Designing a nanobody against a Bacillales group-specific protein

The target is a group-specific protein from Bacillales.

Target sequence: MATWTFSLMITNATDRELEVFHKERTWGIWNTEDIEGKEPMNVPPNTTIQALGIKASTGPNGYECSCSWRDKVPPGEKSYGTISLSLDVPQKSQNRAECLADHQFHIDSWEKLPEKGHNFVRSIIVTNKNS

Starting nanobody, numbered sequentially along the chain: QVQLVETGGGLVQPGGSLRLSCTASGFTGRFQVMNWVRQAPGKGLEWLSLIFSWDGGTSYADSVKGRFTISRDNAKNTLYLQMNSLQPDDTAVYFCARSLIYNLLDPLAYLAHWGQGTQVTVSS

Modelled complex:
């Protein structure tokens, strides 16, 4: 049986690196780039990468995590804001997921999770509203 | 161990068509960017097209948009480039190449594995 997995592809269409600001894994194992144990990654400017992966620890078990990214701010400048993912894919109850941006960041292409199912790939585009 | 092998090149008359194939062996990745790149005689590398393995999204250089079509058979781990309306300035060695990272400003920047290339010659 295939292990249940979630993957987030981030296209950082901004001029600043997105740095992991906070991460928490409640259930499951980090699995970024399909590497067991690999934590969420910073996203260089103007790139597309698999920024986050998480999988069930065994068989048909759920996974749950949160992760946020903040721009790497040059001296004397203000932050563009934060991008956050909150994700709960339980074994038997309804899936819950949010992917949000604040301040100057904007997220395109986020698709909410269906109530059922356990294997997902999502892809978002992060832009700066002022550029 | 990882190999990319292009086939399907050859001689074709102007206006003709060719389909290139690129077979990957020793590697099966869920999250990779597959590319076609060409190098005309005496010129640098020109990125042509990509396809994302996870959602099938594609992108094309302006020089080939509308004439070339990239596709992939996930089950066979094979990449294709359908080339239509070929002209003499399409004459080049065509490469397939793979990366895990895509740079929006420079699609060549992270290409890590390359095939050895296949020659396409367009002449009367």
């Amino acid at each position: 049986m295939a292990t249940w997995t979630f993957s987030l592809m981030i296209t950082n269409a901004t001029d600043r690196e997105l740095e992991v600001f906070h991460k928490e894994r409640t259930w499951g194992i980090w699995n970024t780039e399909d590497i067991e144990g690999k934590e969420p990654m910073n996203v260089p400017p103007n790139t597309t990468i698999q920024a986050l992966g998480i999988k069930a620890s065994t068989g048909p078990n759920g996974y749950e995590c949160s992760c946020s990214w903040r721009d790497k701010v040059p001296p004397g400048e203000k932050s563009y804001g934060t991008i956050s993912l909150s994700l709960d894919v339980p074994q038997k109850s309804q899936n819950r997921a949010e992917c949000l941006a604040d301040h100057q960041f904007h997220i395109d292409s986020w698709e909410k999770l269906p109530e059922k199912g356990h294997n997902f790939v999502r892809s978002i585009i992060v832009t700066n509203k002022n550029s | 161990q990882v190999q990319l092998v292009e086939t399907g090149g050859g001689l074709v008359q102007p206006g003709g068509s060719l389909r290139l194939s690129c077979t990957a062996s020793g590697f099966t990745g869920r999250f990779q960017v597959m590319n076609w790149v060409r190098q005309a005689p005496g010129k640098g590398l020109e990125w042509l097209s990509l396809i994302f393995s996870w959602d099938g999204g594609t992108s094309y250089a302006d020089s080939v948009k509308g004439r070339f079509t990239i596709s992939r058979d996930n089950a066979k781990n094979t990449l294709y480039l359908q080339m239509n309306s070929l002209q003499p300035d399409d004459t080049a060695v065509y490469f397939c190449a793979r990366s895990l990272i895509y740079n929006l400003l420079d699609p060549l920047a992270y290409l890590a594995h390359w095939g050895q290339g296949t020659q396409v010659t367009v002449s009367s």

All structures and outcomes here are computed predictions, untested by experiment.

Round 1. What does R30G+W54F+L104P do to the starting design?

Prediction: It is strongly harmful. Originally, the binder's Arg30 forms a salt bridge with target Asp34, its Trp54 rests on target Met9 and Thr48, and its Leu104 makes a backbone hydrogen bond with target Asn46. The variant cannot be placed reliably. Glycine removes the charge and proline lacks a backbone NH, so either could contribute.

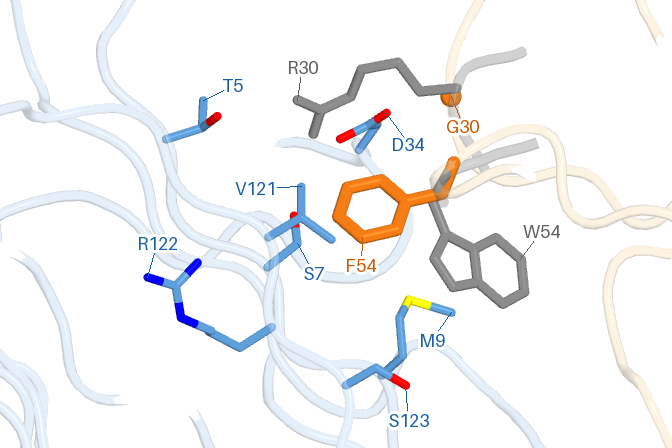
W54F and R30G on the earlier pose near target Met9 and Asp34, with old side chains gray, new ones orange and target residues blue. Here and below, any dashes link polar atoms that lie close in one sampled model; the text follows the consensus of the predictions, so the two can differ.

Round 2. How does the starting design respond to R30N+I101L?

Prediction: The pair is harmful. No dependable pose emerges. Neutral asparagine cannot replace the salt bridge to target Asp34, and leucine reshapes the side chain lying against target Ile49, but their effects cannot be separated.

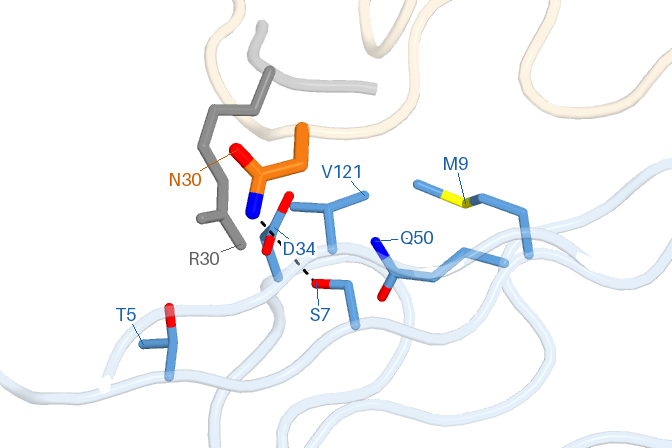
R30N near target Thr5, Ser7 and Asp34.

Round 3. What if the starting design takes F31G+I101S+Y102F?

Prediction: These swaps are very harmful. The binder's Phe31 covers target Ser7, Met9, Asp34, Gln50 and Val121. The variant's placement is uncertain, but deleting that ring and putting serine beside target Ile49 plausibly removes too much nonpolar surface.

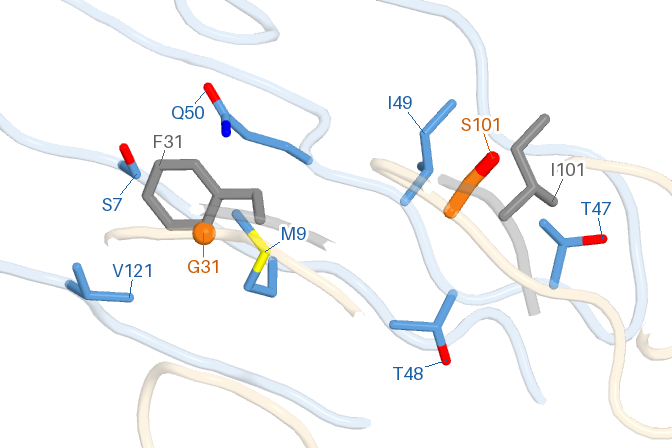
F31G and I101S near target Met9, Ile49 and Val121.

Round 4. How does I101Y+L104S compare with the start?

Prediction: It is strongly helpful and becomes the current lead. The binder's Tyr101 keeps the contact with target Ile49 and adds a hydrogen bond to target Glu33. Its Ser104 gives up leucine's packing but retains the backbone bond to target Asn46. New hydrogen bonds also join binder Arg30 to target Asp34 and binder Asn103 to target Thr47. Tyrosine suits this mixed oily and acidic patch, though neither swap is tested alone.

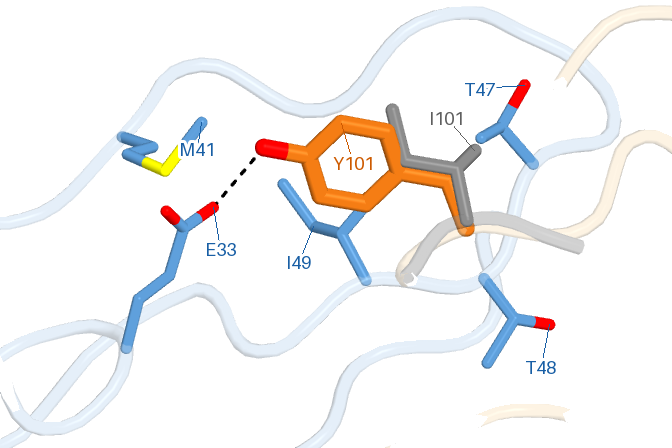
I101Y near target Glu33, Met41 and Ile49.

Round 5. What follows from adding F31Y+L100H to the current lead?

Prediction: The effect is very harmful. The binder's Tyr31 no longer lies against target Asp34 and Gln50, its Arg30 loses a hydrogen bond to target Ser7, and its His100 only grazes the surface, as leucine did. The added hydroxyl may fit poorly, but histidine could share the blame.

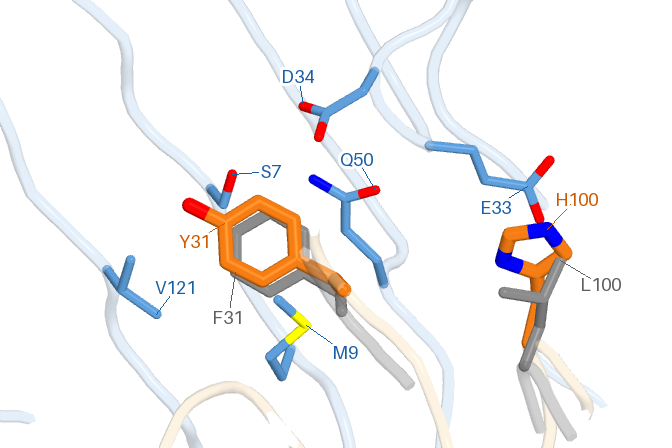
F31Y and L100H near target Glu33, Asp34 and Gln50.

Round 6. How does Q32Y+Y102T+S104L fare?

Prediction: It is helpful, and all three swaps carry forward. The binder's restored Leu104 nestles against target Thr11, Ala13 and Asn46, while its Thr102 keeps the backbone bond to target Thr48. Binder Tyr32 makes no lasting contact, but binder Tyr110 now meets target Thr47. The added packing may outweigh hydrogen bonds lost by binder Arg30 and Asn103.

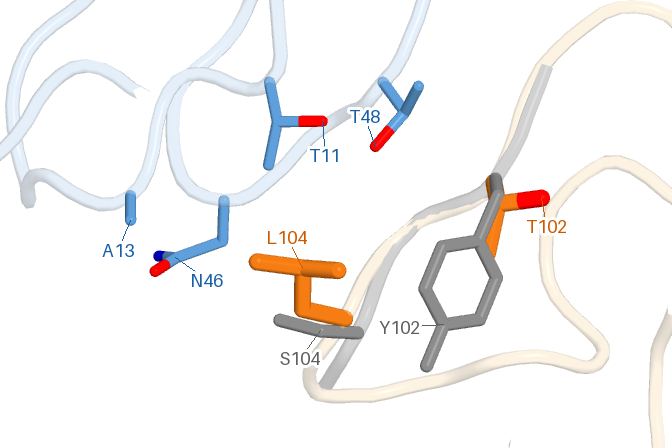
S104L and Y102T near target Thr11, Ala13, Asn46 and Thr48.

Round 7. What happens with W54Y+T102Y+N103M?

Prediction: The combination is strongly harmful. It alters the binder's ring against target Met9 and Thr48, along with a stretch of CDR3 running beside target Asn46 to Thr48. Without a trustworthy pose, the cause stays unresolved.

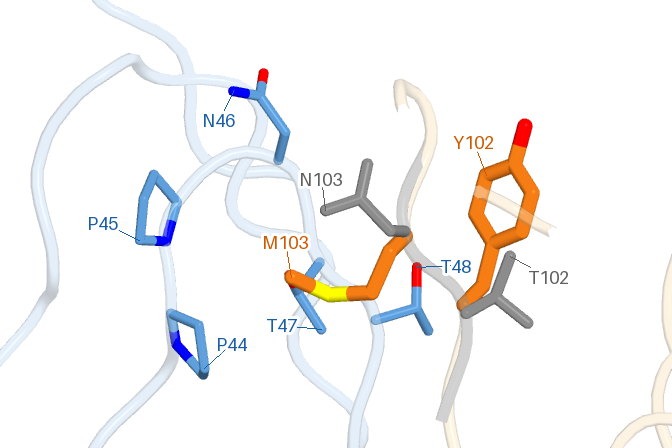
N103M and T102Y on the earlier pose near target Asn46, Thr47 and Thr48.

Round 8. What is the effect of R30H+F31K+N103T?

Prediction: This set is very harmful. The variant has no convincing pose. Histidine, shorter than arginine and mostly neutral, probably pairs poorly with target Asp34, while lysine would bring a charge to the nonpolar target residues Met9 and Val121. Any of the three swaps could contribute.

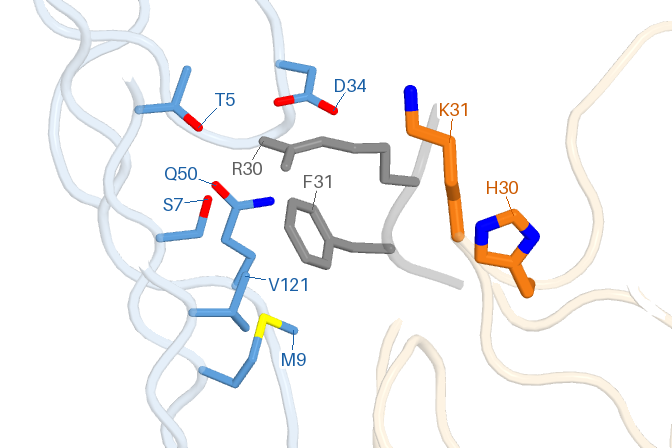
F31K and R30H on the earlier pose near target Met9, Asp34 and Val121.

Round 9. What does N103T do alone?

Prediction: By itself it is strongly harmful. The binder's Asn103 only brushes the target, and threonine gains a hydrogen bond to the backbone of target Asn46. Next door, however, binder Leu104 loses its own backbone bond to that residue and its packing against target Thr11 and Ala13. Threonine branches close to the backbone and may distort the loop, gaining a bond at its neighbor's expense.

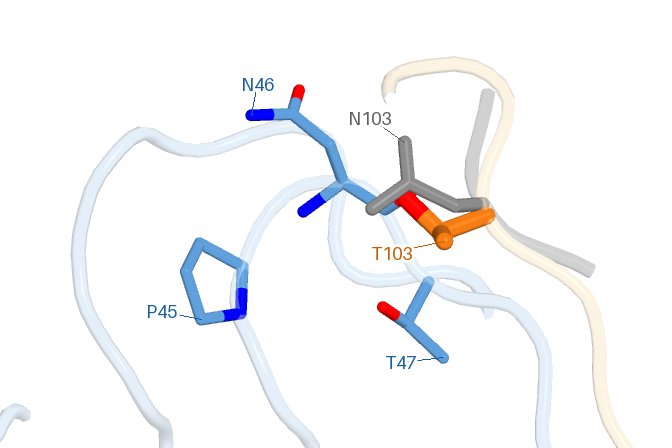
N103T near target Pro45, Asn46 and Thr47.

Round 10. How does W54F+T102Y+A109G compare with the current lead?

Prediction: It is harmful. The binder's Phe54 still meets target Met9 and Thr48 and adds target Ser123, its Tyr102 keeps the backbone bond, and its position 109 has no steady contact either way. Binder Leu104 slips off target Thr11, but other contacts appear, so the interface offers no clear explanation.

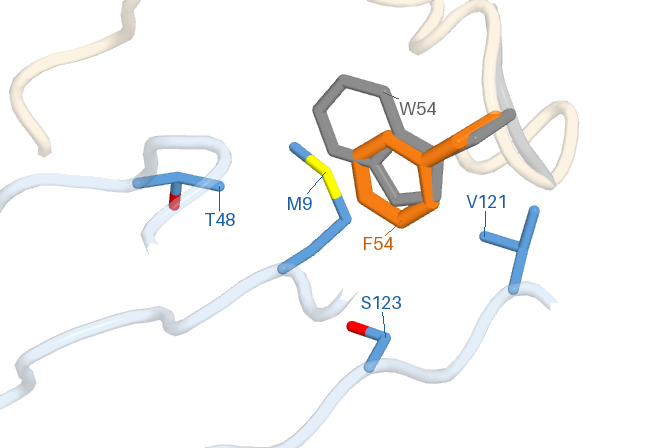
W54F near target Met9, Thr48 and Ser123.

Round 11. What comes of Y101F?

Prediction: The swap is very harmful. The binder's Phe101 still rests on target Ile49 but cannot hydrogen bond to target Glu33. Since only a hydroxyl is removed, its bond to the carboxylate is very likely what matters.

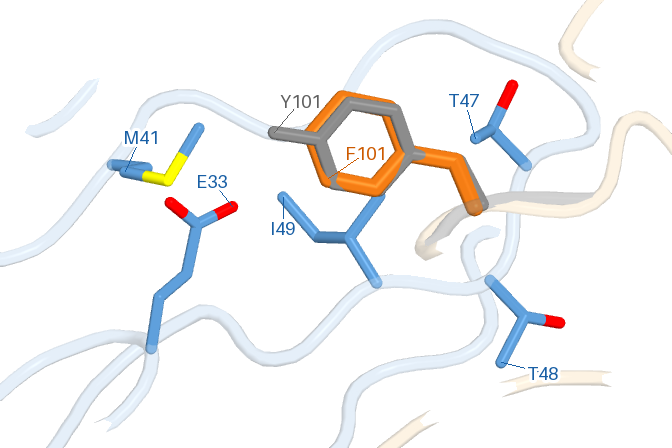
Y101F near target Glu33 and Ile49.

Round 12. How does the current lead respond to F52T+L100F+T102L?

Prediction: Together they are strongly harmful. The binder's Leu102 gains packing against target Thr48, its Thr52 loses a faint contact there, and its Phe100 merely skims the target. Although binder Arg30 gains hydrogen bonds, binder Tyr101 loses its bond to target Glu33, and binder Leu104 leaves target Thr11 and Ala13. These indirect losses echo rounds 9 and 11 and may explain the result.

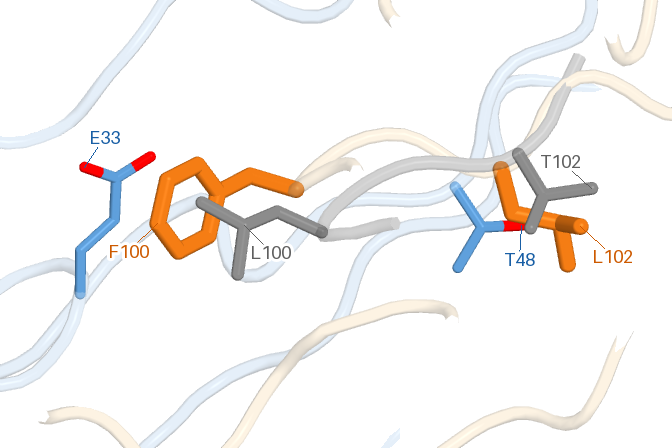
T102L and L100F near target Glu33 and Thr48.

Round 13. What does V33I do?

Prediction: It is helpful and joins the current lead. Neither valine nor isoleucine at binder position 33 touches the target consistently, yet binder Phe52 now settles against target Thr48, and binder Asn103 against target Asn46. The extra carbon may support the binding loops from within.

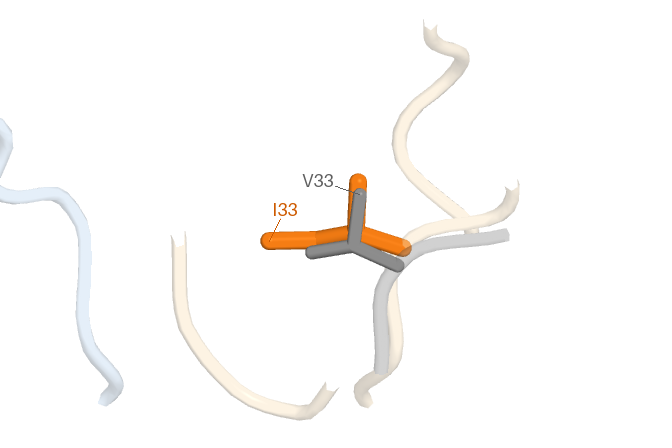
V33I, with no target residue close enough to draw.

Round 14. What happens with N103I+L105Y?

Prediction: The pair is very harmful. The binder's Asn103 and Leu105 both lie against target Asn46, and replacing them leaves no reliable pose. Isoleucine branches like threonine and might disturb the loop similarly, though the bulky tyrosine could also be responsible.

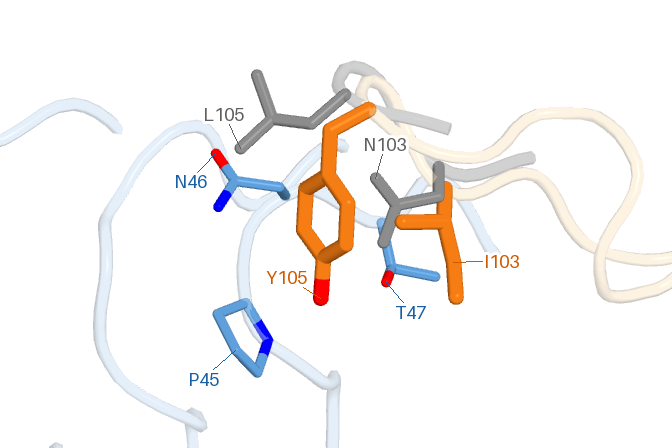
N103I and L105Y near target Pro45, Asn46 and Thr47.

Round 15. How does F31Y+L104Y fare?

Prediction: These swaps are harmful. The binder's Tyr31 loses contact with target Asp34, as in round 5. Its Tyr104 gains a hydrogen bond to target Asn46 but leaves target Thr11, and its Tyr110 parts from target Thr47. The contacts gained here and elsewhere apparently do not repay the lost packing.

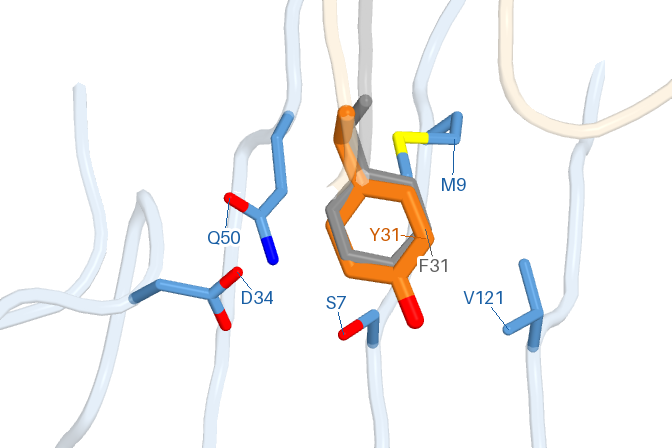
F31Y near target Ser7, Met9, Asp34, Gln50 and Val121.

The best design overall comes from round 13. It carries Q32Y+V33I+I101Y+Y102T, a set predicted to be strongly helpful relative to the start, and its interface is modelled with confidence.

Final sequence: QVQLVETGGGLVQPGGSLRLSCTASGFTGRFYIMNWVRQAPGKGLEWLSLIFSWDGGTSYADSVKGRFTISRDNAKNTLYLQMNSLQPDDTAVYFCARSLYTNLLDPLAYLAHWGQGTQVTVSS

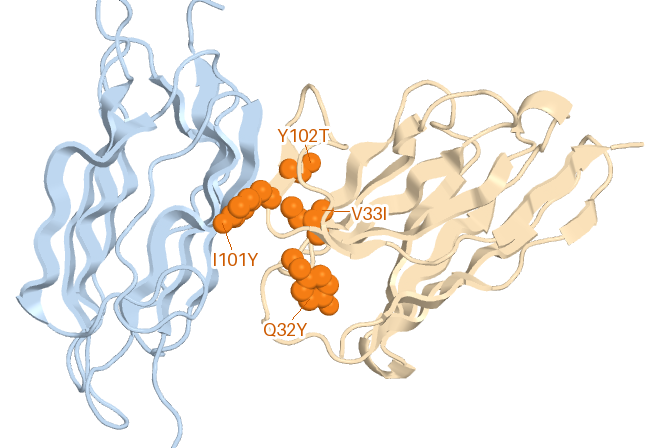
The final complex, with the target pale blue, the binder pale orange and side chains that differ from the start as orange spheres.

Against this target, the predictions favor a CDR3 held by backbone hydrogen bonds from binder positions 102 and 104 to target Thr48 and Asn46. Binder position 101 calls for tyrosine, with a ring for target Ile49 and a hydroxyl for target Glu33. Leucine at binder position 104 covers target Thr11 and Ala13, although serine there also appears in an improved design. The binder's Asn103, Leu105 and Tyr110 complete the packing around target Asn46 and Thr47.

Outside CDR3, the favored binder keeps a positive Arg30 for target Asp34, a nonpolar Phe31 over target Met9 and Val121, and aromatic Phe52 and Trp54 against target Thr48, though these positions are only varied in combinations. Its Ile33 appears to help indirectly.

The predictions argue most directly against removing the binder's Tyr101 hydroxyl or putting threonine at its position 103. Every variant replacing binder Arg30, Phe31, Trp54 or Asn103 fares worse, and a new contact should always be weighed against what it displaces nearby.